Target: DUF6841 domain-containing protein from Alphaproteobacteria

Target sequence: MDAHMNKRDPLAALAVLLATVTSACTTMSYEAGDSAFMSCPAYQPAYQVTDAFMTTFNSKDAEAWGKTFHFPSVRIASGEVRIINGPQDLEASFPALAAQGWDRSAWASRKVVQCDATKAHMLTTFVRYRADGSEMSRFNSLYIVEKKNDRWALTARSSFAP

Starting minibinder sequence: SDEERDLLRQMREVLQRIQERRRRGNGSRSDAEDDIEDFEEMTRLIEEYKQALAQNGHQESPEFEEMMRSLQKLARPYI

All structures and binding outcomes here are computed predictions, not measurements.

## Mutant 1

Problem: The starting design is the first incumbent, the best binder so far. Its Arg22 grazes target Asp89, Ile36 rests against target Pro87, Gln88 and Glu91, and Ile79 meets target Ser93 and Leu97. Is predicted binding gained or reduced with Arg22Gly+Ile36Val+Ile79Met?

Solution: Reduced, and the mutant cannot be docked reliably. Valine may cover less of the target, and glycine may loosen the binder's first helix.

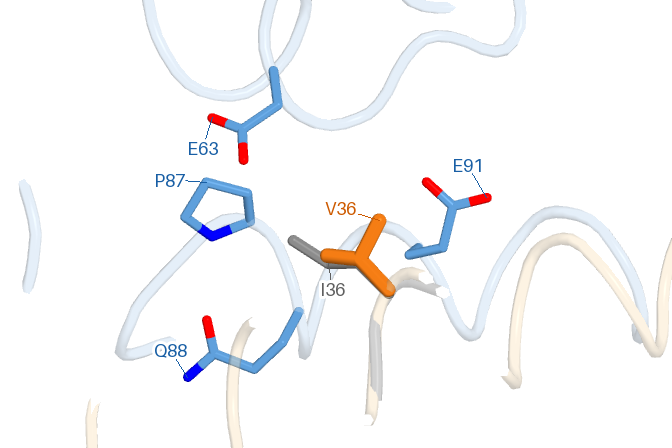
Ile36Val overlaid on the incumbent's pose near target Pro87, Gln88 and Glu91, with the old side chain gray, the new one orange and target residues blue. Dashes in these pictures mark polar contacts in a single prediction; the description keeps to bonds found in a majority of the models.

## Mutant 2

Problem: Binder Glu47 brushes target Ala98. Tyr78 lies against target Ile84 and Asp89, its backbone hydrogen-bonding to Ser93 and Arg157, while Ile79 meets target Ser93 and Leu97. Would you expect Glu47Asp+Tyr78His+Ile79Leu to destabilise the complex?

Solution: Yes, it is likely destabilised, and its arrangement is uncertain. Histidine's smaller, more polar ring may pack less well than tyrosine's.

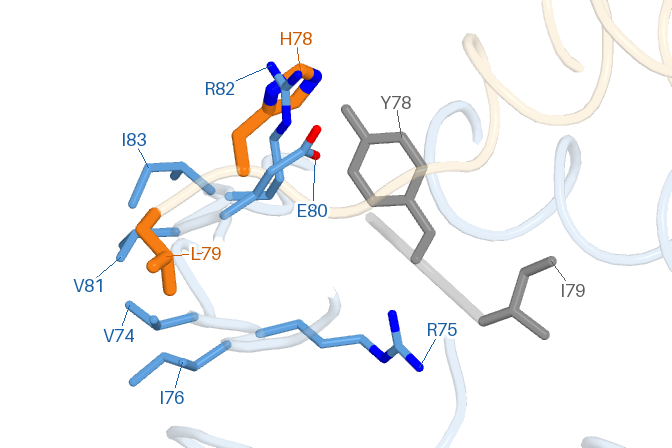
Tyr78His and Ile79Leu overlaid on the incumbent's pose near target Arg75, Ile76 and Arg82.

## Mutant 3

Problem: Binder Leu71 contacts target Pro95 and Ala96, Ala75 contacts target Ala92, and Ile79 contacts target Ser93 and Leu97. Is Leu71Val+Ala75Leu+Ile79Glu predicted to improve binding, or to be a liability?

Solution: It's a large predicted liability, leaving no dependable pose. Glutamate brings charge to a partly nonpolar contact, and the other edits may spoil the fit against the target's helix.

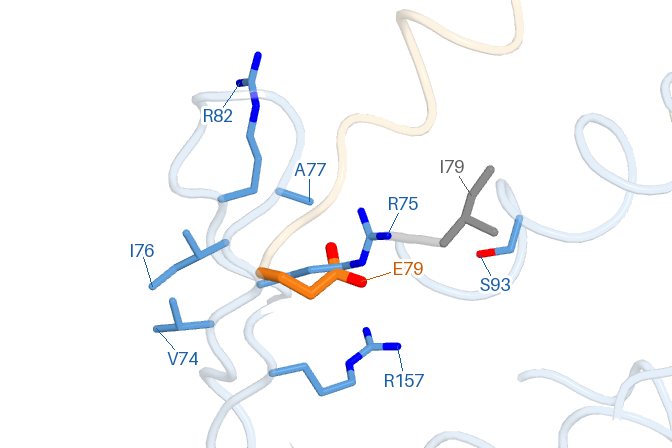
Ile79Glu overlaid on the incumbent's pose near target Arg75, Ser93 and Arg157.

## Mutant 4

Problem: Binder Glu37 has no lasting target contact, Glu40 presses against the like-charged target Glu91, and Gln72 hydrogen-bonds to target Gln100. Which word fits the predicted binding of Glu37Pro+Glu40Arg+Gln72Asp: stronger or weaker?

Solution: Stronger, and this becomes the incumbent. Arg40 forms a salt bridge with target Glu91, Pro37 makes no steady contact, and Asp72 only skims target Ala96. Binder Glu47 also pairs with target Lys60, and Thr43 moves from target Pro95 to Phe94. Turning repulsion into attraction is the likeliest reason, though the edits are not tested separately.

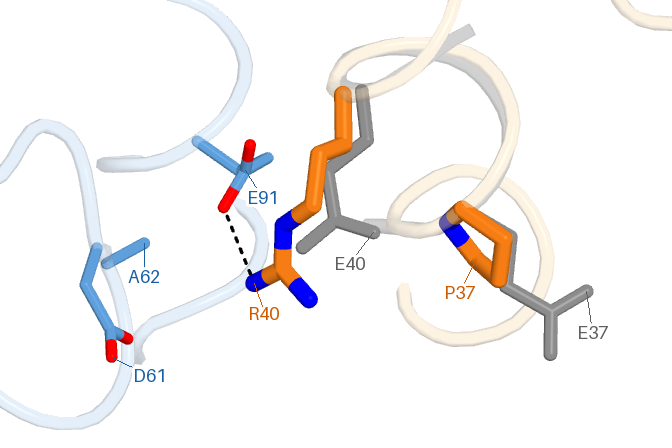
Glu40Arg and Glu37Pro with target Asp61, Ala62 and Glu91.

## Mutant 5

Problem: Binder Arg40 pairs with target Glu91, Asp72 skims target Ala96, and Tyr78's backbone hydrogen-bonds to target Arg75. Is Arg40Glu+Asp72Trp+Tyr78Phe predicted to bind better than, worse than or the same as the incumbent?

Solution: Much worse, with no trustworthy model of the complex. Glu40 probably restores the repulsion with target Glu91, and bulky Trp72 may add crowding.

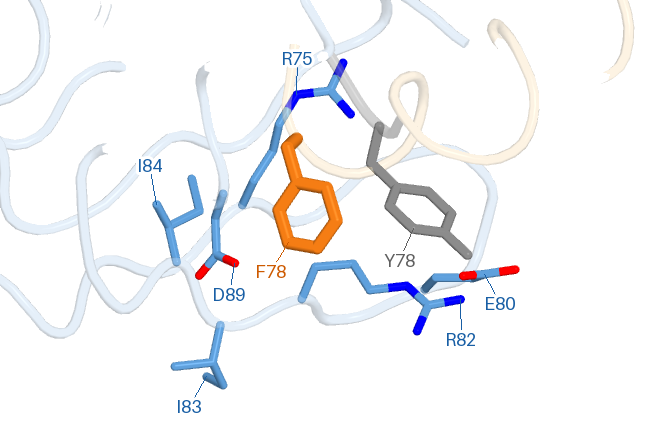
Tyr78Phe with target Arg75, Arg82, Ile84 and Asp89.

## Mutant 6

Problem: Binder Phe39 covers target Glu91, Ala92 and Pro95. Lys50 hydrogen-bonds to the backbone of target Ala99, and Tyr78's backbone to target Arg75. Is predicted binding gained or reduced with Phe39Val+Lys50Gln+Tyr78Phe?

Solution: Greatly reduced, and the binder's placement is uncertain. Valine probably cannot span the surface the ring covers, and glutamine lacks lysine's reach and charge.

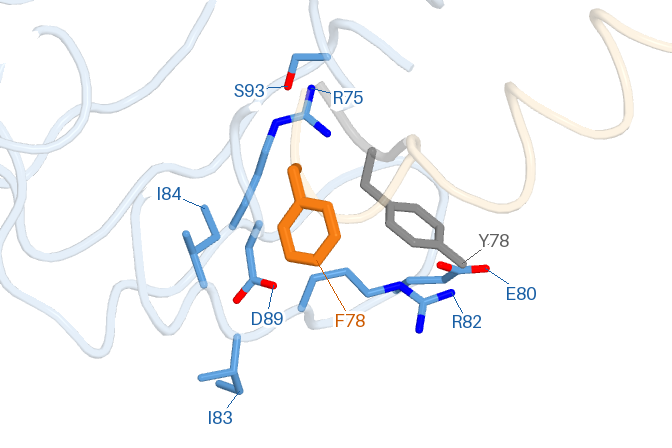
Tyr78Phe with target Arg75, Ile84, Asp89 and Ser93.

## Mutant 7

Problem: Binder Ile36 sits against target Gln88 and Glu91, Leu71 sits against target Pro95, and Pro77 has no regular partner. Would you expect Ile36Phe+Leu71Phe+Pro77Leu to destabilise the complex?

Solution: Yes, likely by a wide margin, and no reliable pose emerges. Rigid rings may be too bulky where aliphatic side chains fit.

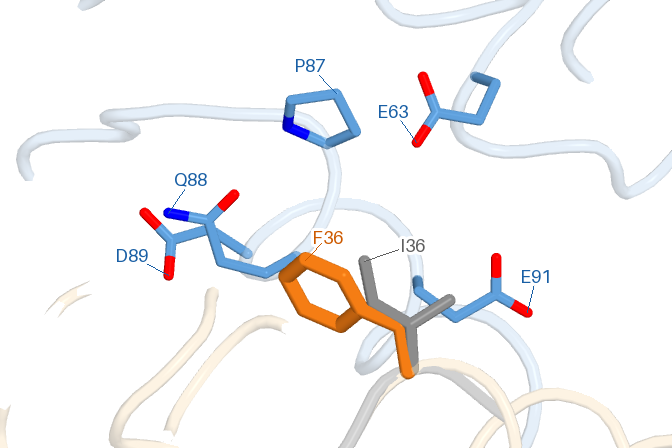
Ile36Phe overlaid on the incumbent's pose near target Pro87, Gln88 and Glu91.

## Mutant 8

Problem: Binder Glu33 touches target Gln88, Arg40 pairs with target Glu91, and Ala75 grazes target Ala92. Is Glu33Trp+Arg40Met+Ala75Leu predicted to improve binding, or to be a liability?

Solution: It's a severe predicted liability, and the docking is unresolved. Methionine is long but uncharged, so it cannot keep the salt bridge. Leu75, shared with mutant 3, may also need more room than is available.

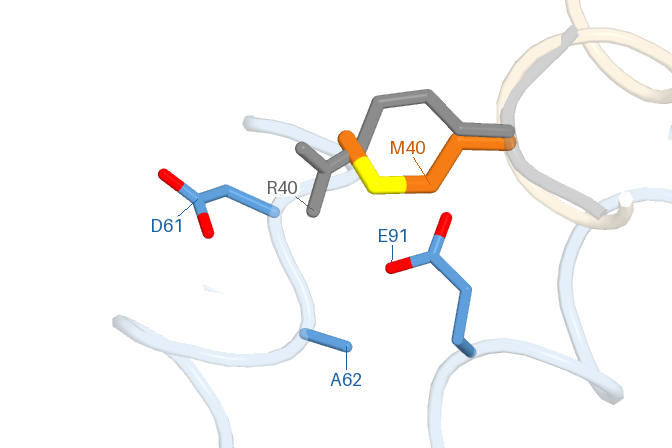
Arg40Met overlaid on the incumbent's pose near target Asp61, Ala62 and Glu91.

## Mutant 9

Problem: Binder Ile36 contacts target Gln88 and Glu91, Thr43 contacts target Phe94, and Ile46 contacts target Pro95 and Ala98. Which word fits the predicted binding of Ile36Glu+Thr43Leu+Ile46Ala: stronger or weaker?

Solution: Far weaker, with no credible pose. Glu36 may repel target Glu91, while Ala46 probably gives up nonpolar packing.

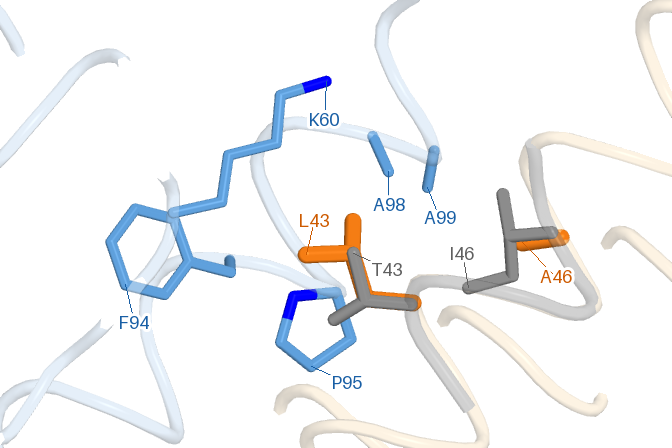
Thr43Leu and Ile46Ala overlaid on the incumbent's pose near target Phe94, Pro95 and Ala98.

## Mutant 10

Problem: Binder Phe39 covers target Glu91, Ala92 and Pro95, and Glu47 forms a salt bridge with target Lys60. Is Phe39Tyr+Glu47Gln predicted to bind better than, worse than or the same as the incumbent?

Solution: Worse. Tyr39 keeps the same partners, but Gln47 merely brushes target Lys60 and Ala98, and binder Arg40 loses its packing against target Glu91. The missing charge pair at 47 is a plausible cause, although tyrosine's hydroxyl may also cost something.

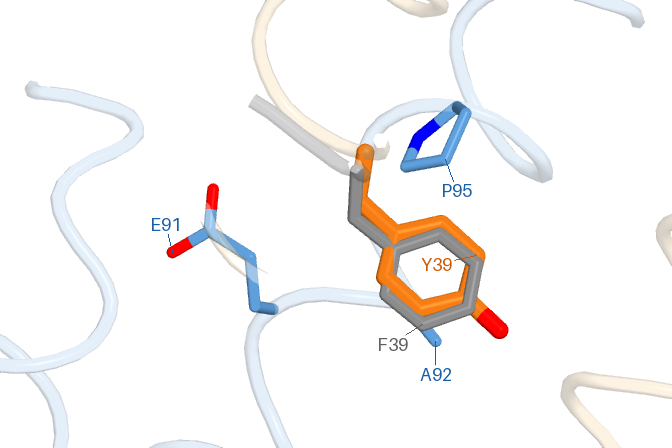
Phe39Tyr with target Glu91, Ala92 and Pro95.

## Mutant 11

Problem: Binder Ala32 touches target Gln88, Ile36 touches target Gln88 and Glu91, and Leu71 touches target Pro95. Is predicted binding gained or reduced with Ala32Val+Ile36Val+Leu71Phe?

Solution: Sharply reduced, and the binder shifts. Val32 loses contact, Val36 settles on target Glu91 and Ala92, and Phe71 lands on target Ala99. Binder Phe39 and Arg40 stop packing against target Glu91. The altered shapes seem to push the binder along the target's helix into a poorer fit.

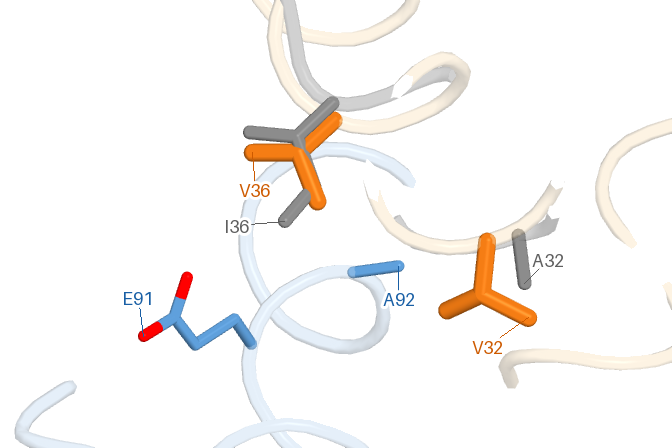
Ile36Val and Ala32Val near target Glu91 and Ala92, with the old binder overlaid on the new pose.

## Mutant 12

Problem: Binder Phe39 covers target Glu91, Ala92 and Pro95, while Arg76 lies near the like-charged target Arg82. Would you expect Phe39Trp+Arg76Asp to destabilise the complex?

Solution: Yes, it is likely destabilised. Trp39 reaches no new partners, and Asp76 sits near target Glu80. With both charges present on this part of the target, the reversal may simply exchange one repulsion for another.

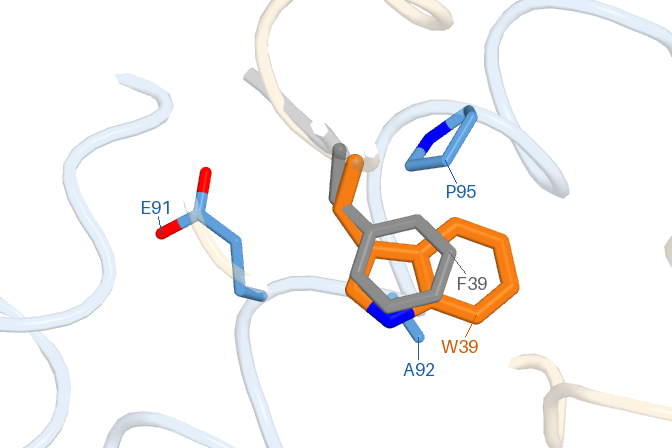
Phe39Trp with target Glu91, Ala92 and Pro95.

## Mutant 13

Problem: Binder Ile36 meets target Gln88 and Glu91, Pro37 has no steady partner, and Phe39 covers target Glu91, Ala92 and Pro95. Is Ile36Glu+Pro37Glu+Phe39Leu predicted to improve binding, or to be a liability?

Solution: It's a predicted liability, and the pose moves. Glu36 keeps its partners but lies near the acidic target Glu63 and Glu91, Glu37 makes no lasting contact, and Leu39 misses target Pro95. Repulsion and the lost ring-on-proline packing could both contribute.

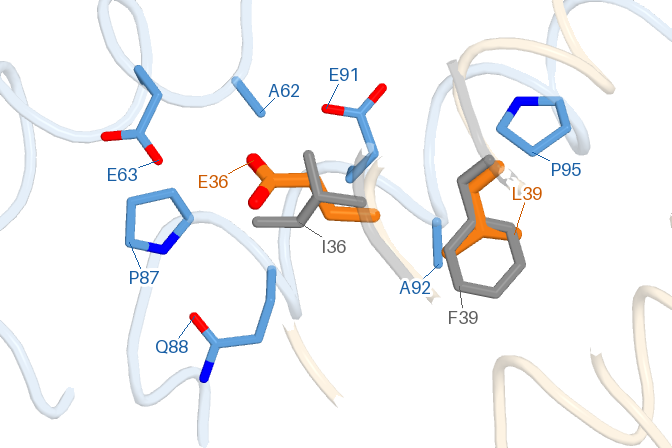
Ile36Glu and Phe39Leu with target Glu63, Gln88, Glu91, Ala92 and Pro95.

## Mutant 14

Problem: Neither Arg22 nor Asp34 of the binder touches the target consistently. Which word fits the predicted binding of Arg22Gln+Asp34Ala: stronger or weaker?

Solution: Much stronger, making this the incumbent. Neither new residue makes steady contact, but the binder repositions. Its Arg29 pairs with target Asp89, and Glu47 packs against target Lys60 while nearing Asp103. Binder Ala32 and Glu33 leave target Gln88, and Phe39 leaves Glu91. The effect looks indirect, perhaps because alanine favors a helix more than aspartate does.

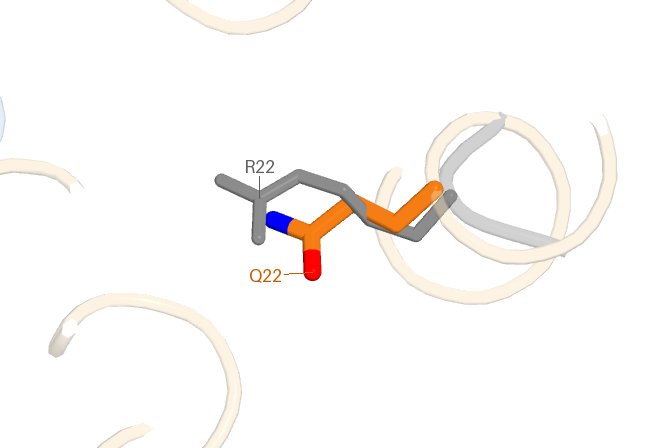
Arg22Gln with the old binder overlaid on the new pose and no target residue close enough to draw.

## Mutant 15

Problem: Binder Ile36 rests on target Gln88 and Glu91, and Lys50 now forms a salt bridge with target Asp103. Is Ile36Ala+Lys50Phe predicted to bind better than, worse than or the same as the incumbent?

Solution: Far worse. Ala36 keeps its partners, but Phe50 lies on target Ala99 and cannot pair with Asp103. The pose shifts, and binder Arg29 parts from target Asp89. The new packing probably cannot make up for the lost salt bridges.

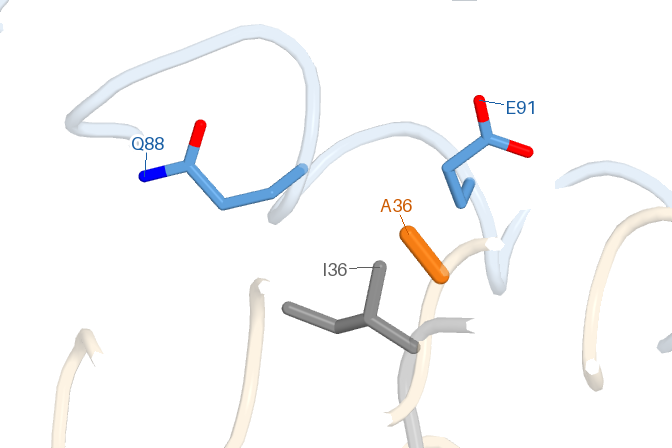
Ile36Ala with target Gln88 and Glu91.

## Mutant 16

Problem: Binder Glu60, in a loop, and Arg69 and Ser70, in the third helix, have no lasting target contacts. Is predicted binding gained or reduced with Glu60Pro+Arg69Gln+Ser70Leu?

Solution: Gained, and this becomes the incumbent. The new residues make no steady target contacts either, so the interface does not explain the gain. Proline may stiffen the loop, and leucine may steady the helix.

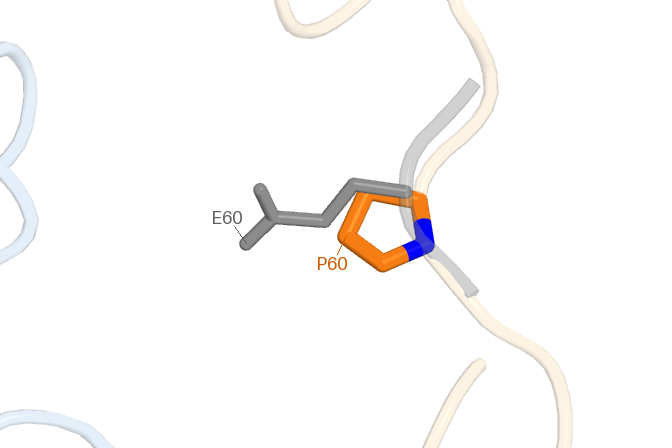
Glu60Pro, with no target residue close enough to draw.

## Mutant 17

Problem: Binder Lys50 pairs with target Asp103 and hydrogen-bonds to the backbone of target Trp102, while Met68 rests on target Ala99. Would you expect Lys50Glu+Met68Ile to destabilise the complex?

Solution: Yes, likely severely. Ile68 still reaches target Ala99, but Glu50 only grazes target Ala98, Ala99 and Gly101. The binder shifts, and its Glu47 stops packing against target Lys60. Glutamate can neither pair with an aspartate nor donate lysine's hydrogen bond, which probably explains much of the loss.

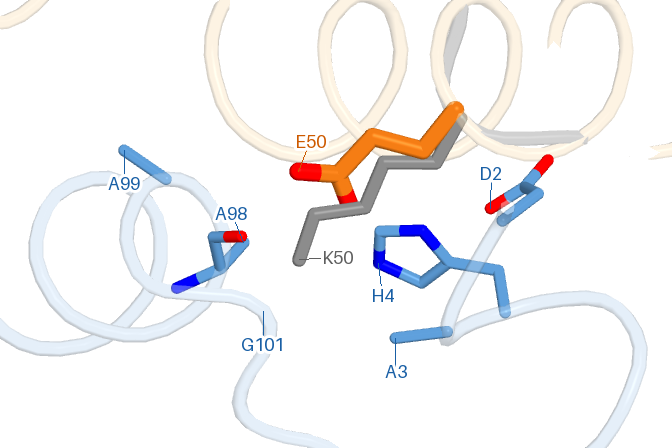
Lys50Glu near target Ala98, Ala99 and Gly101, with the old binder overlaid on the new pose.

## The overall best

Mutant 16 is the best design, with a confidently modelled interface and far better predicted binding than the start. It carries Arg22Gln+Asp34Ala+Glu37Pro+Glu40Arg+Glu60Pro+Arg69Gln+Ser70Leu+Gln72Asp.

Final sequence: SDEERDLLRQMREVLQRIQERQRRGNGSRSDAEADIPDFREMTRLIEEYKQALAQNGHQPSPEFEEMMQLLDKLARPYI

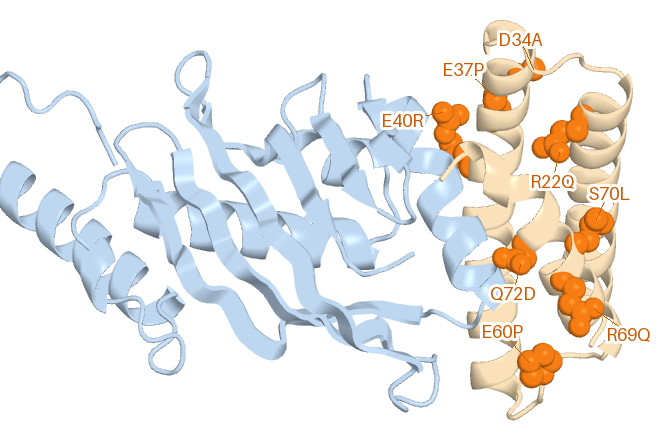
The whole final complex, with the target pale blue, the binder pale orange and side chains that differ from the start as orange spheres.

## What this target wants

The predictions favor a largely nonpolar face against the target's helical stretch from Gln88 to Gln100. On the binder's second helix, that means isoleucine at 36 against target Gln88 and Glu91, phenylalanine at 39 over Ala92 and Pro95, threonine at 43 against Phe94, and isoleucine at 46 against Pro95 and Ala98. Binder Met68, Leu71, a small Ala75, Tyr78 and Ile79 complete the cover of target Ala92, Pro95, Ala96 and Ala99.

Around this face, the models favor complementary polar groups: arginine at binder 40 for target Glu91, lysine at 50 for target Asp103 and the Trp102 backbone, and glutamate at 47 beside target Lys60, despite nearby Asp103. Binder Asp72 also hydrogen-bonds to target Gln100, and Tyr78's backbone to target Arg82.

The predictions argue against acidic residues at binder 36, 40 and 50, against removing the positive charge at 40 or 50, and against resizing 36, 39, 71 or 75. Every mutant combines edits, so these preferences are inferences. Positions outside the interface also deserve attention, since the largest predicted gain comes from residues with no steady target contact.